User: The target is a DUF559 domain-containing protein: MRTPKPKHSFNRTNQAACRFLKQTQKAIIRLNSLGFTVLNIDFTRIKPRIEVEIGNNKHIAQGLIYEGKAYRYSFGKSEDLGRWEGYYTMLEGIRVWWRQAAIH

The starting nanobody, numbered sequentially like the target, is: EVQLVESGGGLVQAGGSLRLSCAASGFTVSKSFVGWYRQAPGKQRVVVASIYANGNTYYSNSVKGRFTISRDNAKNTVYLQMNSLKPEDTAVYYCAKLNIDLNLDDGSTYLYWGQGTQVTVSS

Predicted starting complex, target first:
């Protein structure tokens, strides 16, 4: 007779959630090293997405764009940014995104 | 193995000019992101200028119009031409290779630093 599985074993959904949280933590550690500040973590999906502010590290964000590691997903106009562009990158498999003033 | 060696620092009077050099080995400057940072006494290290693989440049607002970053690909060397120097520019200047490989898990590989060169601007 087989023993029943432990009641506290993670099902596949909860196992995936744990993996994504670990990836999110690793992504935050990397963001700290790049000088990007977390503004919001979107948990509306099982795999979180991270919004960041690039602050005084515009040169790093621009380097990601020039190296083809960050992609424009949107653009617009606002009072506080003027013409702006939205970019995203993948960090530890986690989608990280920000907005910045358009550069001429 | 990545190495960066800064040179060209020294004492200069306000309004003067100085040219810093960053001799690089273990990577190709023309295919890399290289930046100059500076650290004044009691302050955090901050970016001054960067040059990207595509040749575009970045300058902080405090140095824009006075400093020029450039490179000599044949010598694998990055330069910082500093004009109209002010006492506020007094700092240790560091050359850095900006490693933006998002797949690395080791924090020590995000920036490779040189040892720095002192720039002192007197009144």
């Amino acid at each position: 007779m087989r023993t029943p599985k432990p009641k506290h074993s993670f099902n596949r959904t909860n196992q995936a959630a744990c993996r994504f949280l670990k990836q999110t933590q690793k992504a935050i550690i990397r963001l700290n090293s790049l000088g990007f500040t977390v503004l919001n973590i979107d948990f509306t999906r099982i795999k979180p997405r991270i919004e960041v502010e690039i602050g005084n590290n515009k040169h790093i964000a621009q380097g990601l764009i020039y190296e083809g590691k960050a992609y424009r997903y949107s653009f617009g106009k606002s009072e506080d940014l003027g013409r702006w562009e939205g970019y995203y990158t993948m960090l530890e498999g986690i989608r990280v995104w920000w907005r910045q003033a358009a550069i001429h | 193995e990545v190495q960066l060696v800064e040179s060209g620092g020294g004492l200069v009077q306000a309004g003067g000019s100085l040219r810093l050099s960053c001799a690089a080995s273990g990577f190709t400057v023309s295919k890399s992101f290289v930046g100059w940072y500076r650290q004044a006494p009691g302050k955090q290290r901050v970016v001054v200028a960067s040059i990207y693989a595509n040749g575009n440049t970045y300058y902080s607002n405090s140095v824009k119009g006075r400093f020029t970053i450039s490179r000599d690909n044949a010598k694998n060397t990055v330069y910082l031409q500093m004009n109209s120097l002010k006492p506020e520019d007094t700092a240790v200047y560091y050359c850095a290779k900006l490693n933006i490989d998002l797949n690395l898990d080791d924090g020590s590989t995000y920036l490779y630093w040189g040892q720095g060169t002192q720039v002192t601007v007197s009144s």

Every structure and binding effect here is computed rather than measured. In the first trial, what does Y52F in the binder's CDR2 do?

Model: Predicted affinity is lower. Y52 lies against target H59, Q62, G63 and Y66, and hydrogen-bonds to the backbone of H59. Phenylalanine keeps the ring but lacks the hydroxyl for that bond. This is a likely cause, though the variant has no reliable modelled pose to confirm it.

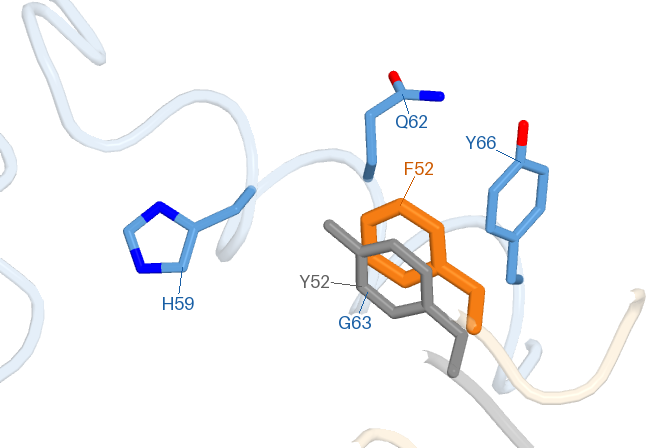
Y52F beside target H59, Q62, G63 and Y66, with the old side chain gray, the new one orange and target residues blue. These views use one predicted model apiece and draw its polar contacts as dashes; the text counts only contacts that most of the models share.

User: What about D105E in the binder's CDR3?

Model: Predicted affinity is about the same. D105 sits near target E92, another negative charge. The longer glutamate only grazes target R30, apparently gaining nothing useful, so D105 stays.

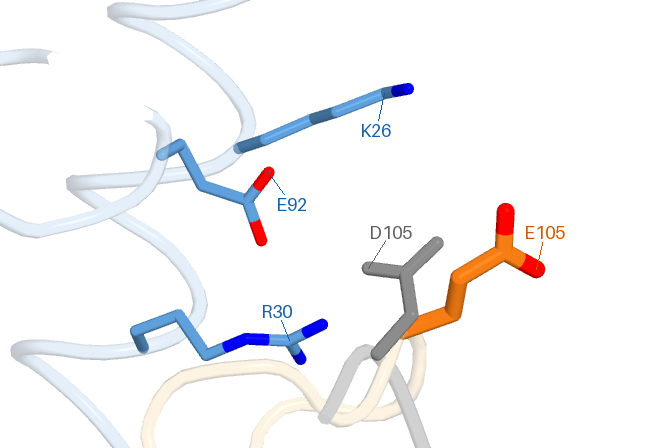
D105E with target K26, R30 and E92.

User: And L104K, next door in the loop?

Model: It underperforms the starting design in silico. L104 hydrogen-bonds to target R30 through its backbone, which lysine could also do. A positive side chain near that arginine may be repelled, but the variant cannot be placed with confidence, so this is an inference.

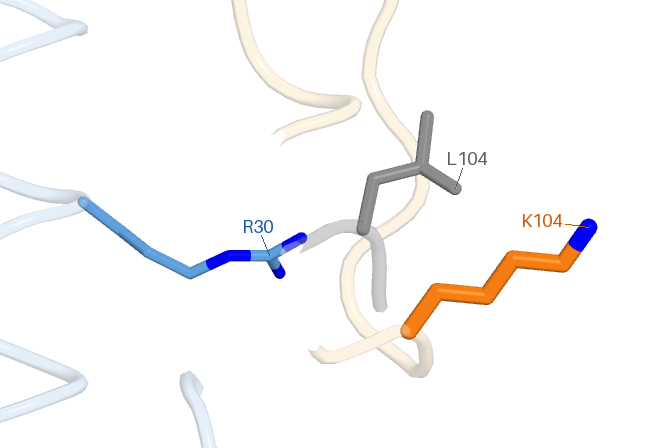
L104K with target R30.

User: How does the binder fare with Y52R?

Model: Predicted affinity is far lower. Arginine replaces an aromatic ring resting on a target helix with a flexible, charged chain. No dependable pose emerges, but it plausibly gives up both the ring's packing and the hydroxyl's bond to target H59.

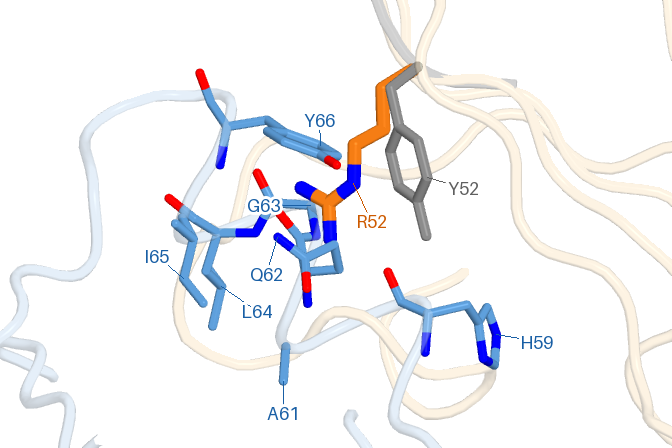
Y52R laid onto the earlier design's pose, with target residues including H59, Q62, G63 and Y66.

User: What happens with L102F in CDR3?

Model: This substitution is expected to reduce affinity. L102 nestles against target L64, T89 and L91, a largely nonpolar patch. Phenylalanine is also hydrophobic, so its larger, rigid shape may be the trouble, although its placement is uncertain. The starting sequence remains the best design so far.

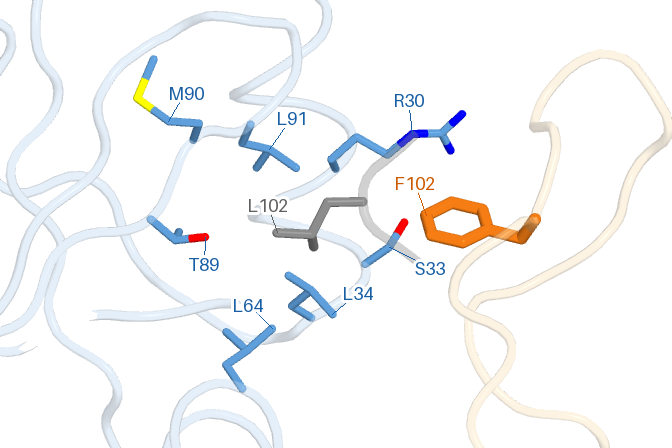
L102F overlaid on the earlier design's pose, with target residues including L64, T89 and L91.

User: And I100L, in the same loop?

Model: Predicted affinity is far higher, and I100L is carried forward. Like isoleucine, leucine touches target G63 and L64 and keeps a backbone hydrogen bond to K69, but it also reaches E67. Elsewhere, binder L102 now meets target K69, and the backbone of binder G107 bonds to target S33. The two side chains are isomers, so moving the branch away from the backbone probably lets the loop settle better.

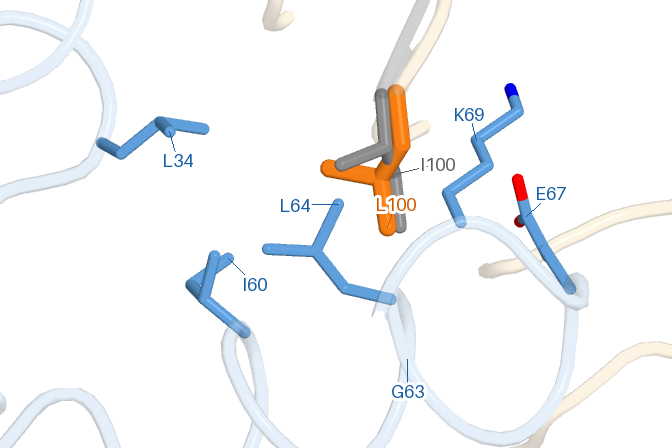
I100L with target residues including G63, L64, E67 and K69.

User: What does Y110T, later in CDR3, do on that background?

Model: It outperforms the best design so far in silico and is kept. In the I100L design, Y110 rests on target S33 and L34. Threonine stays against S33 and hydrogen-bonds to it, while binder G107 loses its bond to that serine. Either the new bond or the smaller size could account for the gain.

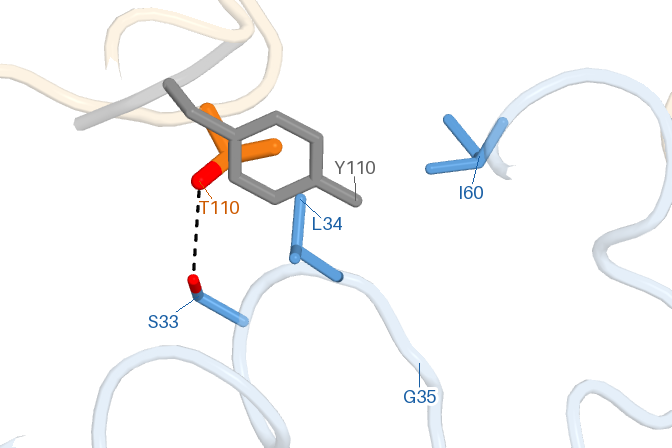
Y110T with target S33, L34, G35 and I60.

User: What if that threonine becomes leucine, T110L?

Model: Predicted affinity is essentially unchanged, so T110 stays. Leucine gives up the hydrogen bond but contacts both target S33 and L34. The bond therefore seems dispensable, perhaps because nonpolar contact can stand in for it.

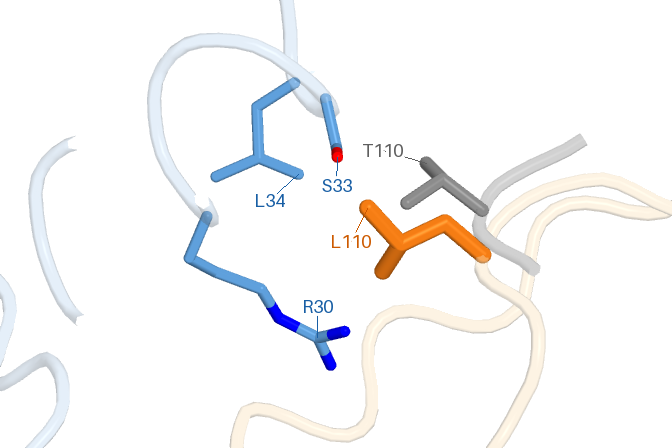
T110L with target R30, S33 and L34.

User: How about N56R in CDR2?

Model: It performs on a par with the best design so far in silico. Asparagine and arginine both lie against target Y66 and hydrogen-bond to it, so the extra length and charge seem to add nothing. N56 is retained.

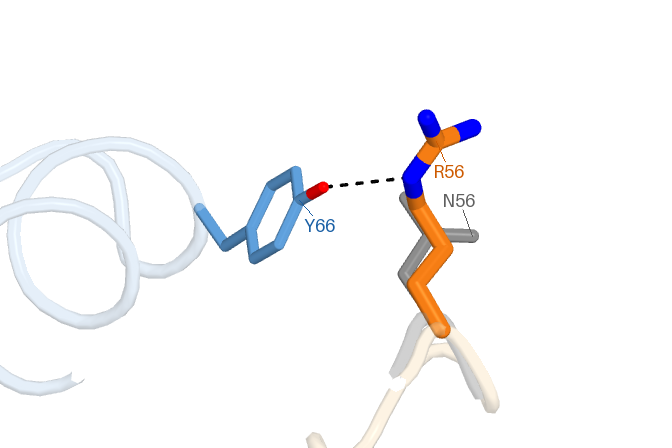
N56R with target Y66.

User: What does D105Q do in CDR3?

Model: No real change in affinity is expected. Glutamine removes the negative charge near target E92 but makes no lasting contact of its own. Together with D105E, this suggests that the repulsion costs little. The substitution is not kept.

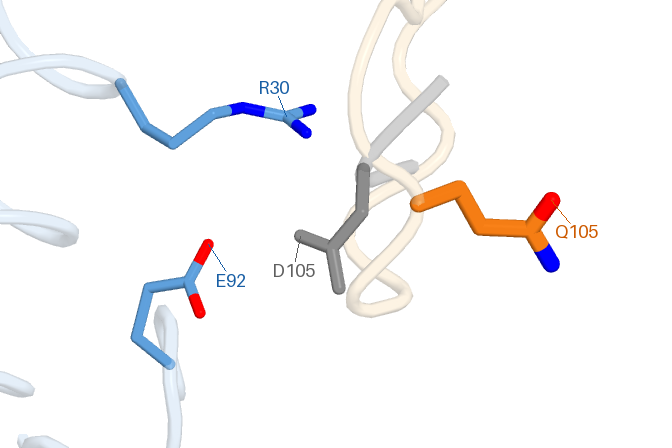
D105Q with target R30 and E92.

User: And Y52V in CDR2?

Model: It underperforms by a wide margin in silico. Tyrosine here covers target Q62, G63 and Y66 and bonds to the H59 backbone. Valine has no hydroxyl and is probably too short to span that surface, though the modelled complex is too uncertain to show its contacts.

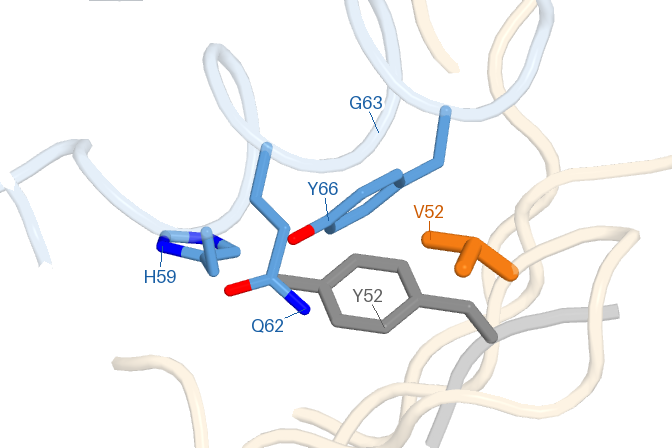
Y52V with target H59, Q62, G63 and Y66.

User: What comes of L111F, near the end of CDR3?

Model: Predicted affinity is higher, so L111F joins I100L and Y110T. L111 has no persistent target contact, and phenylalanine only brushes S33 and I60. The larger changes lie elsewhere: binder D101 gains a salt bridge with target K69, and the backbones of binder L102 and L104 hydrogen-bond to target E92. Binder L102 leaves target L91, and binder D105 is no longer close to E92. The ring may act indirectly, by shaping the loop.

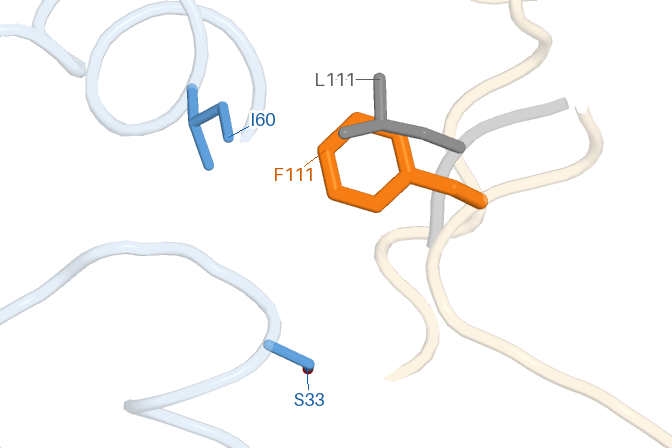
L111F with target S33 and I60.

User: What about N54F in CDR2?

Model: It is expected to reduce affinity. Both side chains merely skim target Y66, so the local contacts do not explain it. The model does lose the CDR3 salt bridge to target K69 and the backbone bonds to E92, which may reflect a shift in how the binder sits.

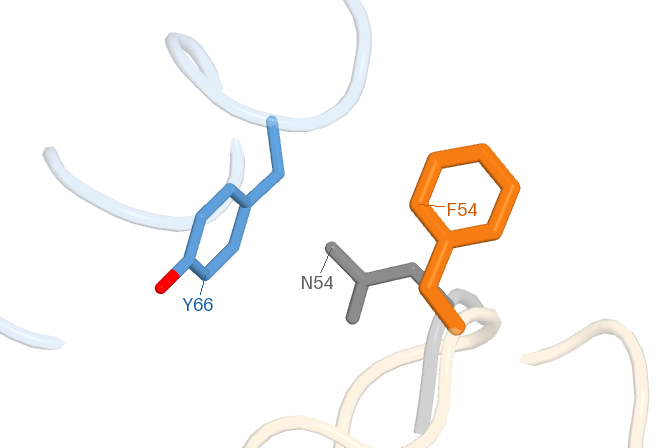
N54F with target Y66.

User: And S50Q, also in CDR2?

Model: Predicted affinity is much lower. Serine and glutamine each make only glancing contact with target H59. However, binder F33 moves off target H59 and I60 and onto E67, while binder L100 loses E67. A longer side chain may crowd its neighbours and disturb their fit along the helix.

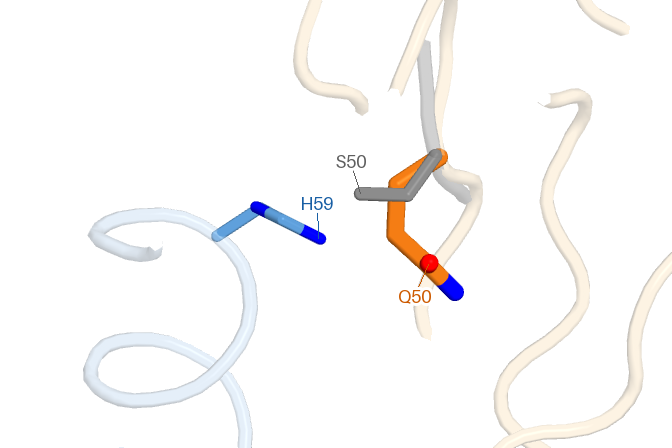
S50Q with target H59.

User: How does L100Q in CDR3 compare?

Model: In silico, it greatly underperforms the best design so far. Glutamine keeps the backbone bond to target K69, still touches E67 and even hydrogen-bonds to it, but loses leucine's contact with G63 and L64. Binder Y37 also loses its packing against target H59, binder L98 leaves target I60, and the salt bridge to K69 disappears. A polar bond seems a poor exchange for the hydrophobic fit here.

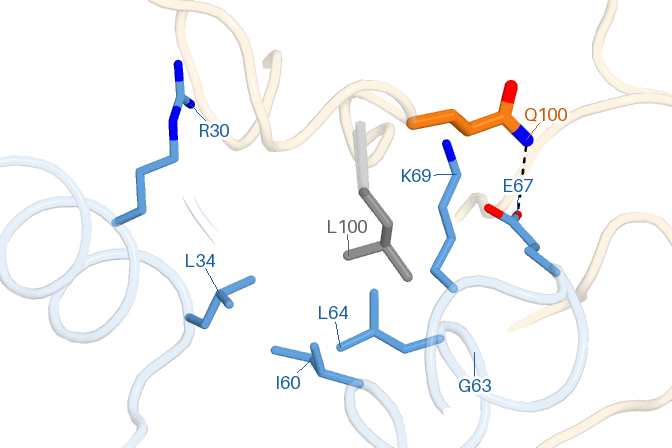
L100Q with target residues including G63, L64, E67 and K69.

User: What does the binder substitution T110R do?

Model: Predicted affinity is lower. In the best design so far, T110 hydrogen-bonds to target R30 and S33 and lies against S33 and L34. Arginine keeps only the S33 bond and brings a positive charge close to R30, while the backbones of binder N99 and D101 lose their bonds to R30. Repulsion and bulk are both plausible causes.

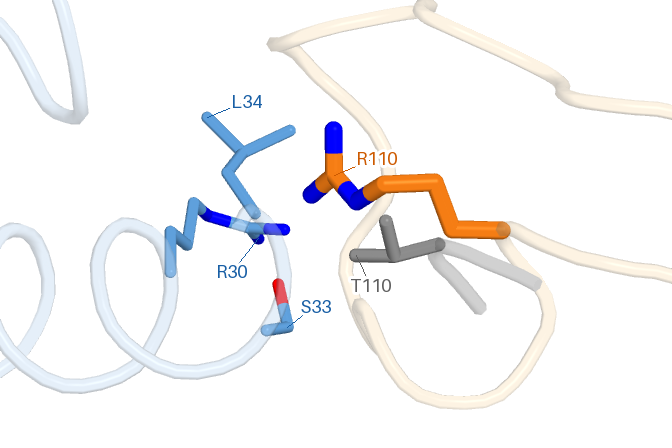
T110R with target R30, S33 and L34.

User: And F111V, beside it?

Model: This one underperforms in silico. Valine still grazes target S33 but no longer reaches I60. Binder T110 loses its hydrogen bond to S33, and binder D105 is again near target E92. That fits the idea that the large ring supports the loop's arrangement better than valine or leucine does.

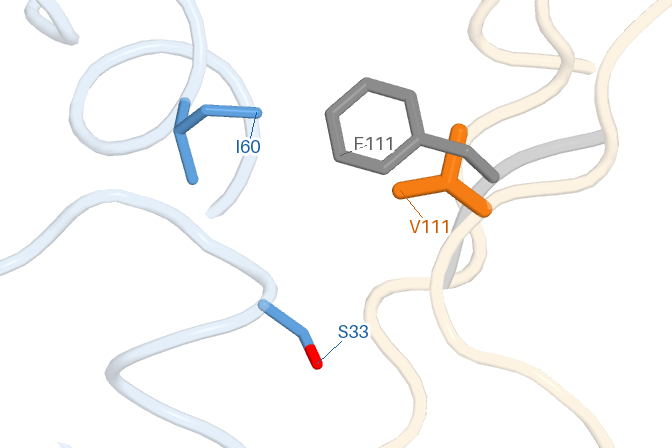
F111V with target S33 and I60.

User: Which design is best overall?

Model: The one carrying I100L, Y110T and L111F, which has a confidently modelled interface and far higher predicted affinity than the start: EVQLVESGGGLVQAGGSLRLSCAASGFTVSKSFVGWYRQAPGKQRVVVASIYANGNTYYSNSVKGRFTISRDNAKNTVYLQMNSLKPEDTAVYYCAKLNLDLNLDDGSTTFYWGQGTQVTVSS

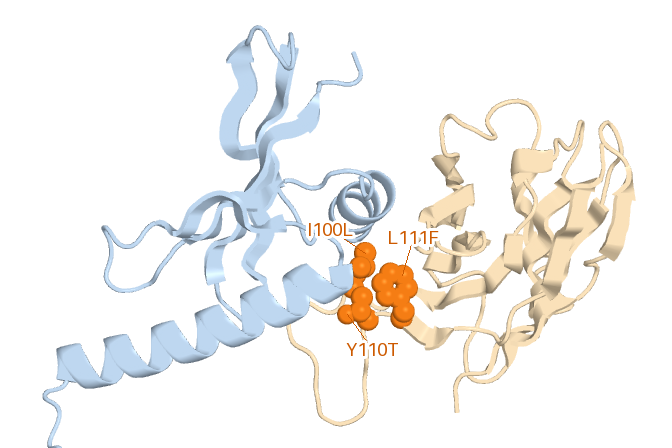
The final complex, with the target pale blue, the binder pale orange and the side chains from I100L, Y110T and L111F as orange spheres.

User: What does this target want from a binder?

Model: The predictions favor close packing along the target's helical stretch from H59 to E67. Binder position 52 needs tyrosine, apparently for both ring and hydroxyl, and position 100 does best with leucine, well ahead of isoleucine or glutamine. Binder F33, Y37, V47 and Y58 gather around target H59, and binder L98 meets I60, though no trial varies them.

In CDR3, the favored design makes backbone hydrogen bonds to target R30, K69 and E92, plus a salt bridge from binder D101 to K69. The predictions prefer a modest, uncharged side chain at 110, either threonine or leucine, and phenylalanine at 111. Binder positions 56 and 105 tolerate the substitutions tried.

They disfavor positive charge at binder positions 104 and 110, near target R30, a polar side chain at 100, and the bulkier replacements tried at 50, 54 and 102.